Biochemist: The target is Protein sidekick-1-like, and its sequence is: MGALLQRRSEVHVAYMGNFKDTDQRKMVSQGQAAVLNLLPLASCPRPQVTWFREGHKIIPSNRIAITLENQLVILAATAGDAGAYYVQAVNERNGENRTSPPLHLSVAREFLGSPRGPESRTGPI
The binder is a nanobody, numbered here straight along the chain, and its starting sequence is: DVQLQESGGGLVQAGGSLRLSCAASGSVSSLYIMGWWRQAPGKEREFVARIDRGGKTALADSVKGRFTISIDSAENTLALQMNRLKPEDTAVYYCFAVDYRQYWGQGTQVTVSS

Predicted structure:
């Protein structure tokens, strides 16, 4: 029985590609959602993803969601949400990890005193 | 472009139940999150509940155990089942949705009488 049959008995090889080196910038108005997409990353199995801002791990909350597509969603963004965001992706099968290039989020001051209902925004607090 | 249309608001006695619906139309296949916020008279708007595309939910502590959020992806209809309603739940309830922008419905009034 040649090497071909022995290869069938071997486990599937875990692998992880690399993030594209992409300069990402995003601006949102204060009070709007900021949706930060995970850069494409080839991985088998799917990577475990953790979001960071300025070196601090992001913990989901009522305003901060991480989707099943590994997007970071910041609802009702404020000036305090501005900064550099990135992910660490980990292949749990083989321990490989990758850190994405940063996305620089800016939050522009919204126009005050105009909209009705939920489209109305308070200042950053 | 996404349009949101709310329904199901009304007047209900304390302890009662109400079901809000929000129909989404337009470019709905790209929506990541839908949910509800509310604004009581004279108060800041407040988060109520959200559900993501995979069915993961979050609810404000004030409504946990009483409200349930769900989505019918075949009809792109968001629902908020509100049980054991209290007078402090009185507010205008706004449906929202998110792709790369945040969309809002017009709001539906919920009034809970003593």
């Amino acid at each position: 029985m040649g090497a071909l049959l022995q290869r069938r008995s071997e486990v599937h090889v875990a692998y992880m590609g690399n993030f594209k080196d992409t300069d990402q910038r995003k601006m949102v108005s204060q009070g709007q959602a900021a949706v930060l997409n995970l850069l494409p990353l080839a991985s088998c199995p799917r990577p475990q993803v953790t979001w960071f801002r300025e070196g601090h791990k992001i913990i989901p909350s009522n305003r901060i969601a991480i989707t099943l597509e590994n997007q970071l969603v910041i609802l009702a963004a404020t000036a305090g949400d501005a900064g550099a965001y990135y992910v660490q992706a980990v292949n749990e099968r083989n321990g490989e990890n990758r850190t994405s290039p940063p996305l620089h989020l800016s939050v522009a001051r919204e126009f005050l005193g105009s909209p009705r209902g939920p489209e109305s925004r308070t200042g950053p607090i | 472009d996404v349009q949101l249309q709310e329904s199901g608001g009304g007047l209900v006695q304390a302890g009662g139940s109400l079901r809000l619906s929000c129909a989404a139309s337009g470019s709905v296949s790209s929506l990541y999150i839908m949910g509800w916020w509310r604004q009581a008279p004279g108060k800041e708007r407040e988060f109520v509940a959200r559900i993501d595309r995979g069915g993961k939910t979050a609810l404000a502590d004030s409504v946990k155990g009483r409200f349930t959020i769900s989505i019918d992806s075949a009809e792109n209809t968001l629902a908020l089942q509100m049980n054991r309603l209290k007078p402090e739940d009185t507010a205008v309830y706004y449906c929202f949705a998110v792709d790369y922008r945040q969309y809002w419905g017009q709001g539906t009034q919920v009034t809970v009488s003593s």
Both the complexes and the verdicts on binding are computed, resting on how a structure prediction model scored each interface, and nothing has been measured. Take Gly54 to Leu first. It sits in the second CDR loop and trades the smallest residue for a bulky, greasy one. What happens?

Structural biologist: Predicted affinity falls. The contacts can't tell us why, because neither the parent sequence nor the variant is placed on the target with any certainty. What we can say is chemical: glycine has no side chain and leaves a loop flexible, while leucine adds bulk and restricts it. The parent sequence keeps Gly54.

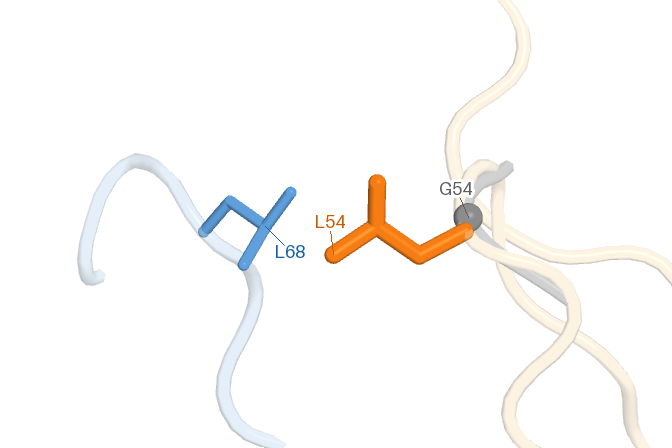
Close-up of the binder swap Gly54 to Leu, with the old side chain in gray, the new one in orange and target residue Leu68 in blue; the parent binder is laid onto the variant's pose. Each close-up shows one of several predicted models, with close polar atoms joined by dashes; the text counts only contacts that most of the models share.

Biochemist: Now four swaps at once. In the second CDR loop, Arg50 to Lys keeps the positive charge and Arg53 to Ser removes one. In the third, Phe96 to Tyr adds a hydroxyl to the ring and Gln102 to Pro replaces a flexible polar side chain with a rigid one. How does the set do?

Structural biologist: It is predicted to be deleterious as a set. There is still no reliable placement for either binder, so no contact can be said to be lost, and nothing here separates the four swaps. Any one of them could be responsible, and another could even be harmless. None is carried forward.

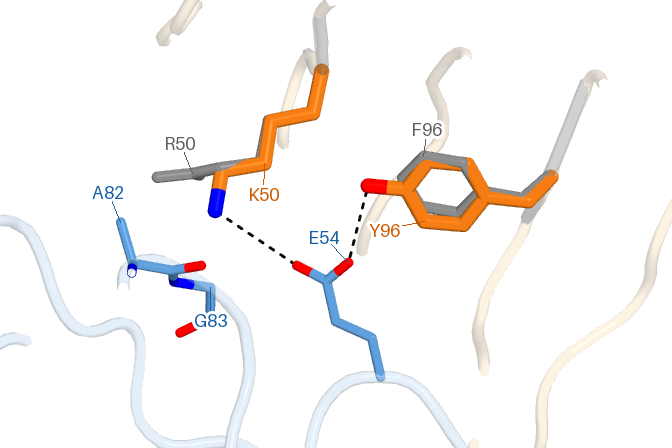
Close-up of the binder swaps Arg50 to Lys and Phe96 to Tyr, with target residues Glu54, Ala82 and Gly83; the parent binder is laid onto the variant's pose.

Biochemist: Consider Arg53 on its own, then, in the second CDR loop. Arg53 to Asp turns a long, positively charged side chain into a short, negatively charged one. Does the prediction care?

Structural biologist: Yes, this variant has lower predicted affinity than the parent sequence. The swap reverses the charge, so a plausible inference is that this position prefers a positive side chain. The modelled position of the binder is too uncertain to name a target partner, though, so that stays tentative. Arg53 remains.

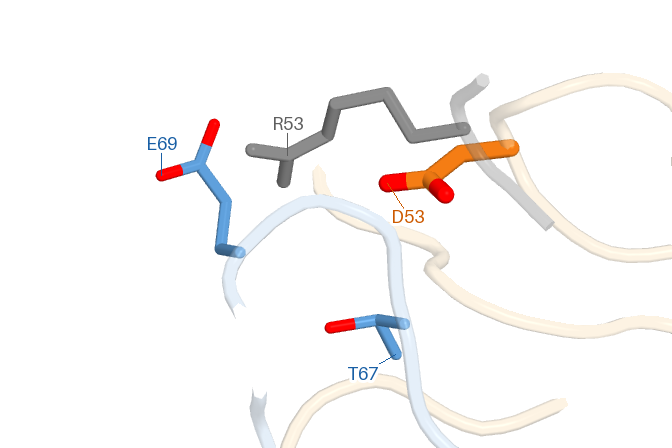
Close-up of the binder swap Arg53 to Asp, with target residues Thr67 and Glu69.

Biochemist: What about Arg50 to Met, also in the second CDR loop? Methionine is long and flexible too, but it has no charge and little capacity for hydrogen bonding.

Structural biologist: The result is a predicted loss. Length alone doesn't seem to replace arginine here, and the missing charge and polarity are the likeliest reason. That is chemistry rather than observation, since the model doesn't settle on a docking position for either sequence. Arg50 stays in the parent sequence.

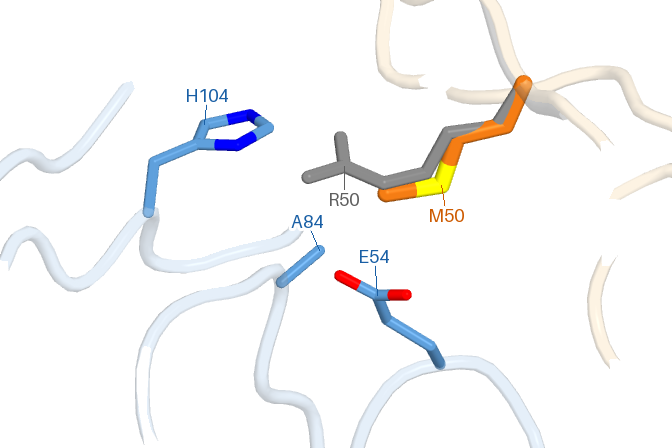
Close-up of the binder swap Arg50 to Met, with target residues Glu54, Ala84 and His104; the parent binder is laid onto the variant's pose.

Biochemist: Another set of four: Tyr32 to Lys in the first CDR loop, Arg50 to Phe and Gly54 to Met in the second, and Tyr100 to Ile in the third. That moves a charge into one loop, takes one out of another and replaces an aromatic ring with an aliphatic chain.

Structural biologist: Together they lower predicted affinity. Two of the positions, 50 and 54, have already responded badly to a single hydrophobic replacement, which fits this result without proving that they cause it. Lys32 and Ile100 can't be judged from this variant, and the uncertain placement offers no contacts to help. The parent sequence is unchanged.

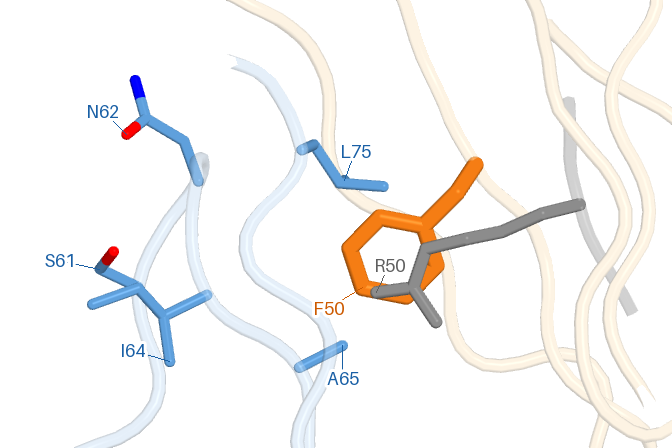
Close-up of the binder swap Arg50 to Phe, with target residues Ser61, Asn62, Ile64, Ala65 and Leu75.

Biochemist: Phe96 to Tyr can be tested alone, in the third CDR loop. The ring is kept and a hydroxyl is added.

Structural biologist: This one is predicted to be neutral. The two side chains share an aromatic ring and are close in size, which probably explains why the swap makes so little difference. The model remains unsure where either binder sits, so the fate of the hydroxyl is unknown. Phe96 is kept.

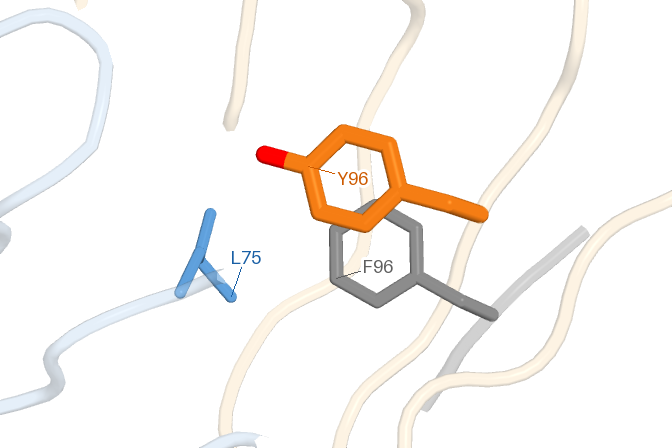
Close-up of the binder swap Phe96 to Tyr, with target residue Leu75.

Biochemist: Tyr100 to Gln, in the third CDR loop, gives up an aromatic ring for a smaller, flexible amide. Which way does it go?

Structural biologist: Predicted affinity rises, and Gln100 joins the parent sequence. The variant also docks in a well-defined position, which the starting nanobody did not. Oddly, Gln100 itself has no lasting contact with the target in this model, so the contacts don't explain the gain. Relief from a bulky ring is possible, but only a guess.

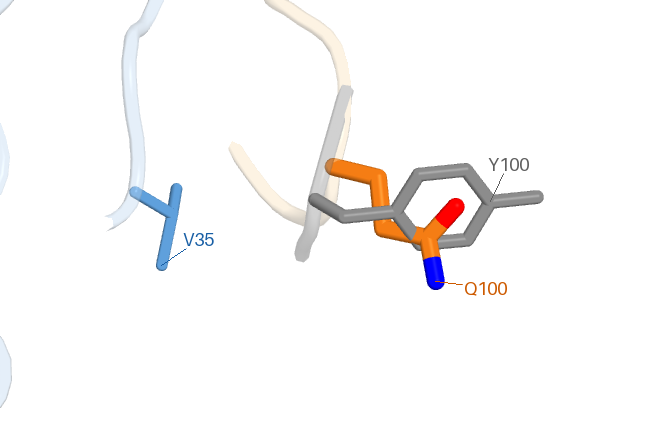
Close-up of the binder swap Tyr100 to Gln, with target residue Val35.

Biochemist: On that new parent sequence, try Arg53 to Tyr and Leu59 to Phe in the second CDR loop, with Phe96 to Ile and Asp99 to Tyr in the third. Two charges disappear, and the rings are redistributed.

Structural biologist: The combination is predicted to be deleterious, and the well-defined docking is lost. Now the parent sequence shows what was at stake. Binder Arg53 forms a salt bridge with target Glu69, and Phe96 rests against target Leu75. Leu59 and Asp99 only graze target Asn62 and Val35. Tyrosine can't replace arginine's charge, so losing the salt bridge may contribute, but the variant doesn't isolate it. All four original residues stay.

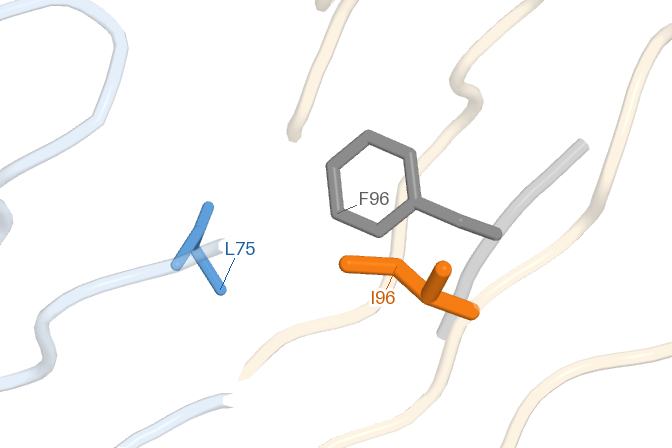
Close-up of the binder swap Phe96 to Ile, with target residue Leu75.

Biochemist: Return to the second CDR loop with Arg50 to Tyr alone. Tyrosine is large and can still hydrogen bond, but it is uncharged.

Structural biologist: There is a large predicted loss. In the parent sequence, the Arg50 side chain hydrogen bonds to the backbone of target Ser61, Asn62 and Ile64, and it also lies against target Ala65. With Tyr50 the model no longer finds a dependable docking position. The likely reason is that a single hydroxyl can't match arginine's several hydrogen-bonding groups. Arg50 is retained.

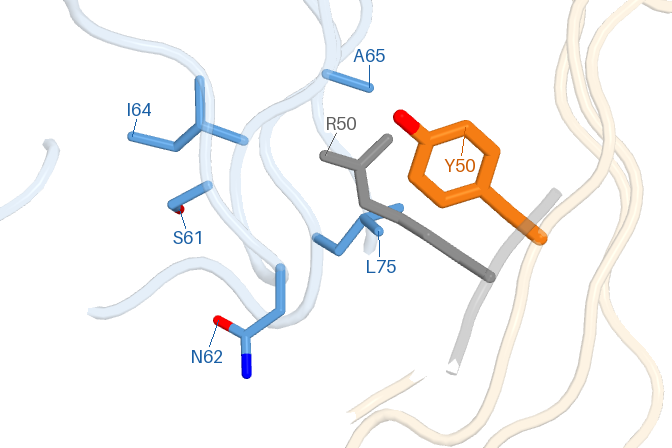
Close-up of the binder swap Arg50 to Tyr, with target residues Ser61, Asn62, Ile64, Ala65 and Leu75.

Biochemist: The following set has Tyr32 to Met in the first CDR loop, Arg50 to Val and Gly54 to Asp in the second, and Val98 to Ile in the third.

Structural biologist: Predicted affinity is far lower. Before the swaps, Tyr32 hydrogen bonds to target Gln71 and packs against it, while Arg50 makes its bonds to the backbone of Ser61, Asn62 and Ile64. Gly54 has only a light touch on target Leu68, as does Val98 on Ala33, Val73 and Leu75. Valine can't form side-chain hydrogen bonds, so position 50 is a reasonable suspect, though the other three swaps can't be cleared. None is kept.

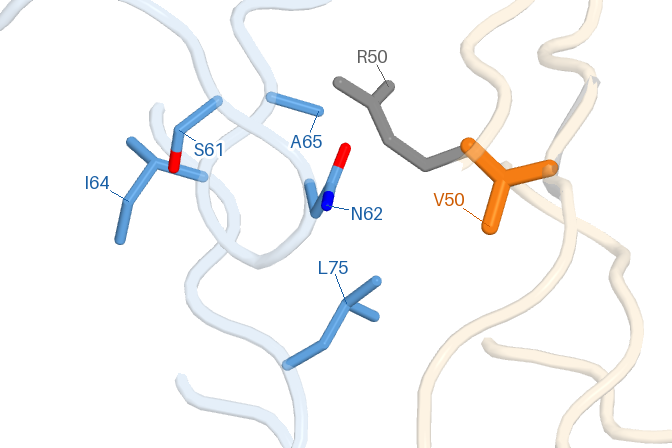
Close-up of the binder swap Arg50 to Val, with target residues Ser61, Asn62, Ile64, Ala65 and Leu75; the variant is laid onto the parent's pose.

Biochemist: Here is a set that leaves Arg50 alone: Tyr32 to Ser and Ile33 to Phe in the first CDR loop, Phe96 to Pro and Asp99 to Thr in the third.

Structural biologist: Even so, the predicted loss is large. In the parent sequence, Tyr32 engages target Gln71, Ile33 packs against target Val73, Phe96 covers target Leu75, and Asp99 makes slight contact with target Val35. The variant has no trustworthy placement to compare. Serine and proline both give up an aromatic ring, which could weaken the packing, but the swaps can't be ranked. The parent sequence stands.

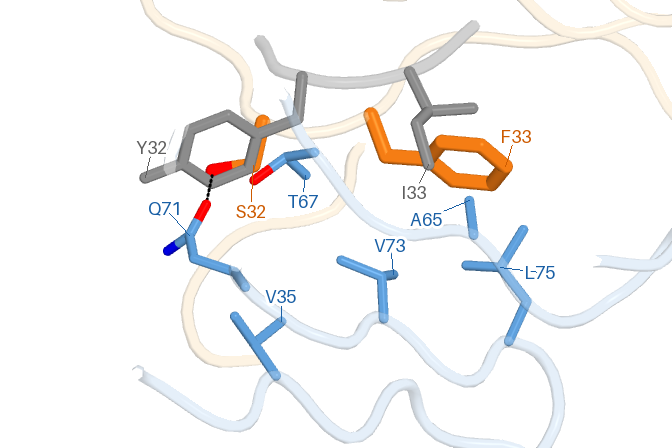
Close-up of the binder swaps Ile33 to Phe and Tyr32 to Ser, with target residues Val35, Ala65, Thr67, Gln71, Val73 and Leu75.

Biochemist: And Arg50 to Asp, by itself? That is a shorter side chain of opposite charge in the second CDR loop.

Structural biologist: Predicted affinity drops sharply. The parent's Arg50 hydrogen bonds to the backbone of target Ser61, Asn62 and Ile64, and the variant has no settled docking in which Asp50 could do the same. Aspartate is both short and negatively charged, so it is probably a poor stand-in for a long, positive side chain. Arg50 stays once more.

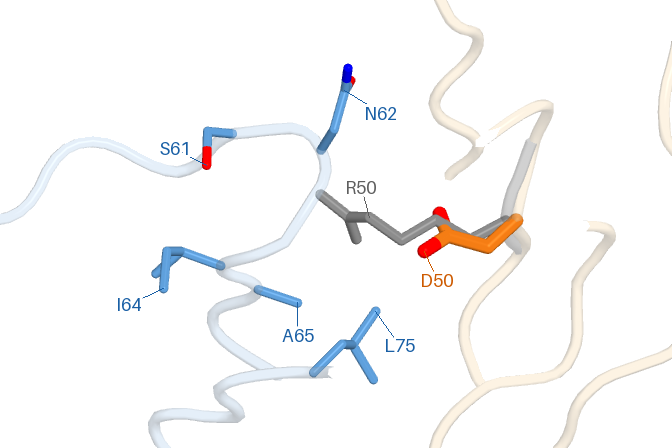
Close-up of the binder swap Arg50 to Asp, with target residues Ser61, Asn62, Ile64, Ala65 and Leu75; the variant is laid onto the parent's pose.

Biochemist: Gln102 to Asp, late in the third CDR loop, shortens the side chain and gives it a negative charge. What does the model make of it?

Structural biologist: It predicts a large gain, and Asp102 is carried forward beside Gln100. Gln102 packed against target Ala33 and hydrogen bonded to the backbone of target Ala76. Asp102 instead packs against target Gln32 and Ala33, and its side chain hydrogen bonds to the backbone of Ala33. The shorter, charged group seems to suit this stretch of the target better, although the contacts alone hardly account for so large an effect.

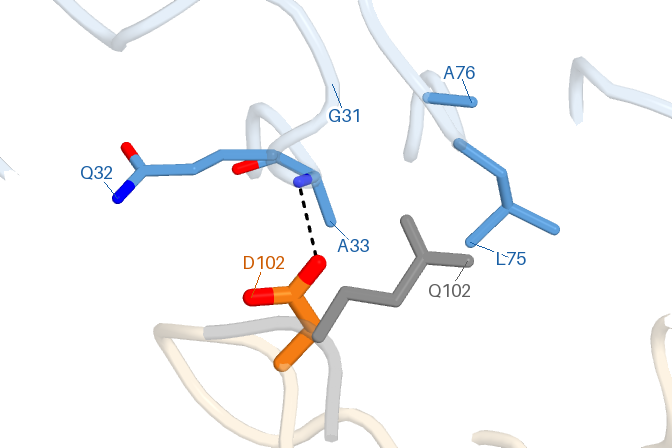
Close-up of the binder swap Gln102 to Asp, with target residues Gly31, Gln32, Ala33, Leu75 and Ala76.

Biochemist: Then probe that same position with Asp102 to Ser. Serine is small and polar, but neutral.

Structural biologist: Predicted affinity falls a long way. Ser102 still hydrogen bonds to the backbone of target Ala33 and adds a hydrogen bond to target Gln32, while its packing on Ala33 is gone. Elsewhere, binder Tyr32 gains a hydrogen bond to target Gln71 and Val98 packs on Ala33. So a tally of contacts would mislead here. The lost negative charge is the simplest inferred reason, as neutral glutamine was also the poorer choice. Asp102 remains.

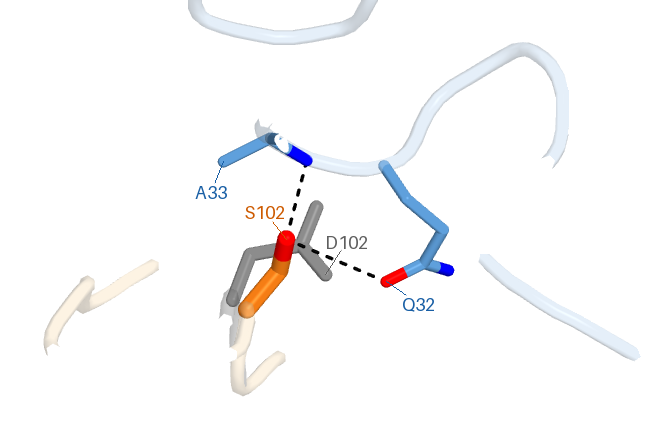
Close-up of the binder swap Asp102 to Ser, with target residues Gln32 and Ala33; the parent binder is laid onto the variant's pose.

Biochemist: What of Tyr32 to Val alone, in the first CDR loop? It removes a ring and a hydroxyl and leaves a compact hydrophobic side chain.

Structural biologist: Predicted affinity barely moves. Tyr32 packs against target Glu69 and Gln71, whereas Val32 packs against target Thr67. One modest contact patch appears to be exchanged for another, which would fit a neutral result. The parent sequence keeps Tyr32.

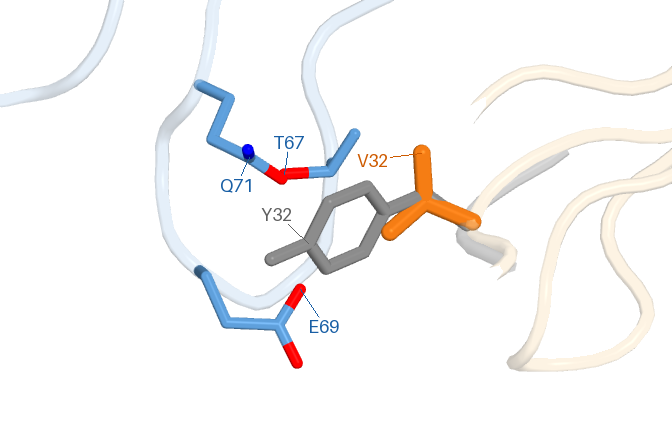
Close-up of the binder swap Tyr32 to Val, with target residues Thr67, Glu69 and Gln71.

Biochemist: Gln100 to Trp goes the other way in the third CDR loop, from a flexible amide to the largest aromatic side chain.

Structural biologist: That is a predicted loss. In the current parent sequence, Gln100 hydrogen bonds to target Asn37. Trp100 gives that up for faint contact with target Lys26 and Val35, and the new packing of binder Val98 on target Ala33 doesn't compensate. A polar side chain probably suits polar Asn37 better than a broad, mostly hydrophobic one. Gln100 stays.

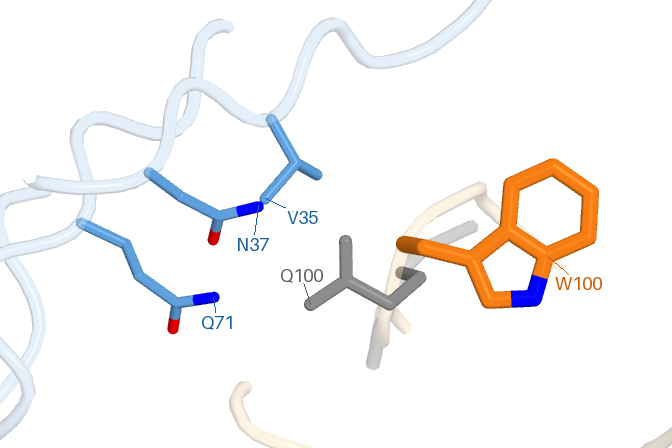
Close-up of the binder swap Gln100 to Trp, with target residues Val35, Asn37 and Gln71.

Biochemist: Four together again: Tyr32 to Val and Ile33 to Met in the first CDR loop, Asp52 to Glu and Ala58 to Val in the second. The changes at 33, 52 and 58 are all conservative.

Structural biologist: Predicted affinity is higher, and all four swaps enter the parent sequence. Val32 again packs on target Thr67. Met33 reaches target Leu75 as well as Val73, the residue Ile33 already covered. Glu52 lightly touches target Ala65 and Ile66, where Asp52 had no steady contact, and position 58 still just brushes Asn62. Framework residue Trp37 now packs on target Arg63, while Arg50 loses its packing on Ala65. Methionine's longer hydrophobic chain may help, but Val32 alone was neutral and the other three were never separated, so the gain belongs to the set.

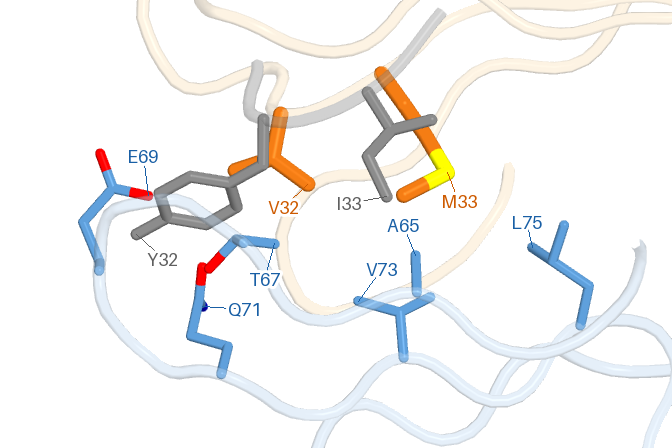
Close-up of the binder swaps Tyr32 to Val and Ile33 to Met, with target residues Ala65, Thr67, Glu69, Gln71, Val73 and Leu75.

Biochemist: With those four in place, consider Arg50 to Glu in the second CDR loop. It is longer than aspartate, but still negative.

Structural biologist: It is predicted to be strongly deleterious. Arg50 was still hydrogen bonding to the backbone of target Ser61, Asn62 and Ile64, and with Glu50 the confident docking disappears. The extra length doesn't rescue a negative side chain, which suggests that arginine's own positive, hydrogen-bonding group is what matters. The parent sequence holds on to Arg50.

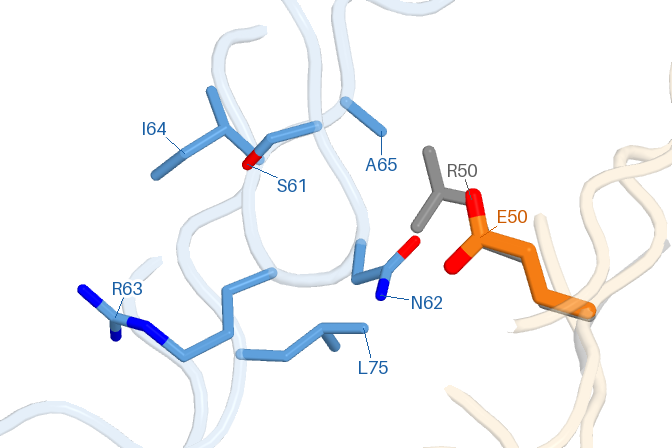
Close-up of the binder swap Arg50 to Glu, with target residues Ser61, Asn62, Arg63, Ile64, Ala65 and Leu75; the variant is laid onto the parent's pose.

Biochemist: And Leu59 to Asp, toward the end of the second CDR loop, where a greasy side chain becomes a charged one?

Structural biologist: Predicted affinity is essentially unchanged. Both Leu59 and Asp59 make only marginal contact with target Asn62, so the position probably lies too far out for its chemistry to count for much. Leu59 is kept.

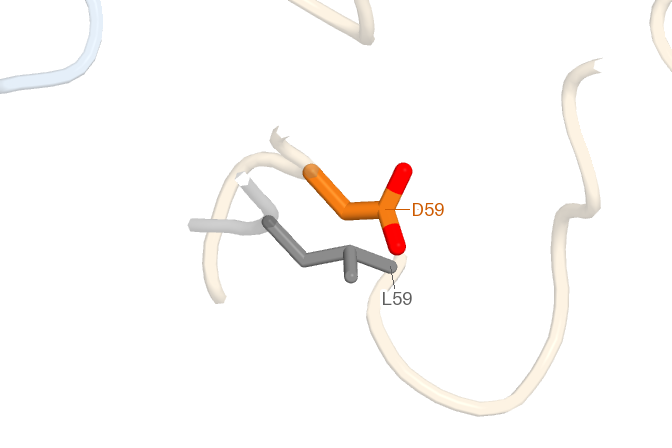
Close-up of the binder swap Leu59 to Asp, with no target residue close enough to be drawn.

Biochemist: Which design comes out on top, then?

Structural biologist: The variant that brought in Val32, Met33, Glu52 and Val58, on top of the earlier Gln100 and Asp102. Its predicted affinity is far higher than that of the starting nanobody, and its modelled docking is confident. Its sequence is: DVQLQESGGGLVQAGGSLRLSCAASGSVSSLVMMGWWRQAPGKEREFVARIERGGKTVLADSVKGRFTISIDSAENTLALQMNRLKPEDTAVYYCFAVDQRDYWGQGTQVTVSS

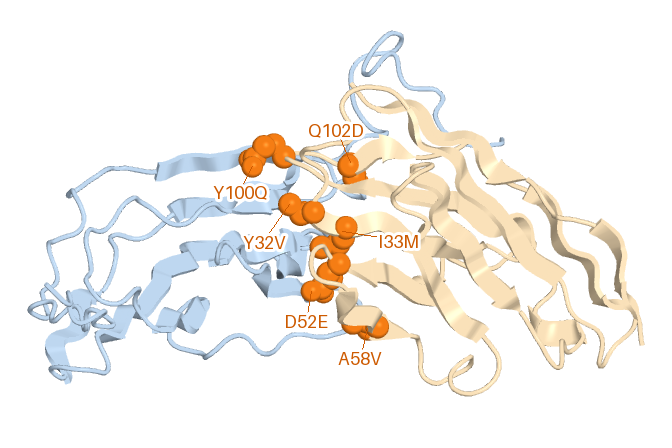
The whole modelled complex, with the target in pale blue, the binder in pale orange and the side chains that differ from the starting sequence shown as orange spheres.

Biochemist: So what does this target want from a binder?

Structural biologist: Above all, the predictions favor arginine at position 50, hydrogen bonding to the backbone of target Ser61, Asn62 and Ile64. Met, Tyr, Asp and Glu each lowered predicted affinity on their own, and Lys, Phe and Val appeared only in sets that lost. Position 102 favors aspartate beside target Gln32 and Ala33, with neutral Gln and Ser both poorer. Position 100 favors glutamine, which can reach target Asn37, over bulky Tyr or Trp.

Biochemist: And the rest of the surface?

Structural biologist: Arg53 is worth keeping for its salt bridge with target Glu69, since reversing its charge was a predicted loss. Position 96 should probably stay aromatic against target Leu75: Tyr was as good as Phe, while Ile and Pro were seen only in losing sets. A hydrophobic residue at 33 suits target Val73 and Leu75, and Met is a reasonable choice, though its own share of the gain is unproven. Framework residues help too, with Trp37 on target Arg63 and Ala76, Phe47 on Asn62, and Arg45 hydrogen bonding to the backbone of Gly31.

Biochemist: Where is there freedom, and what should be avoided?

Structural biologist: Position 32 accepts Tyr or Val, and 59 accepts Leu or Asp, with little predicted effect. Gly54 is best left alone, since Leu there was a predicted loss. The individual roles of 52, 58, 98 and 99 remain open. The main things to avoid are a negative or uncharged side chain at 50, a negative one at 53, a neutral one at 102 and a large aromatic one at 100.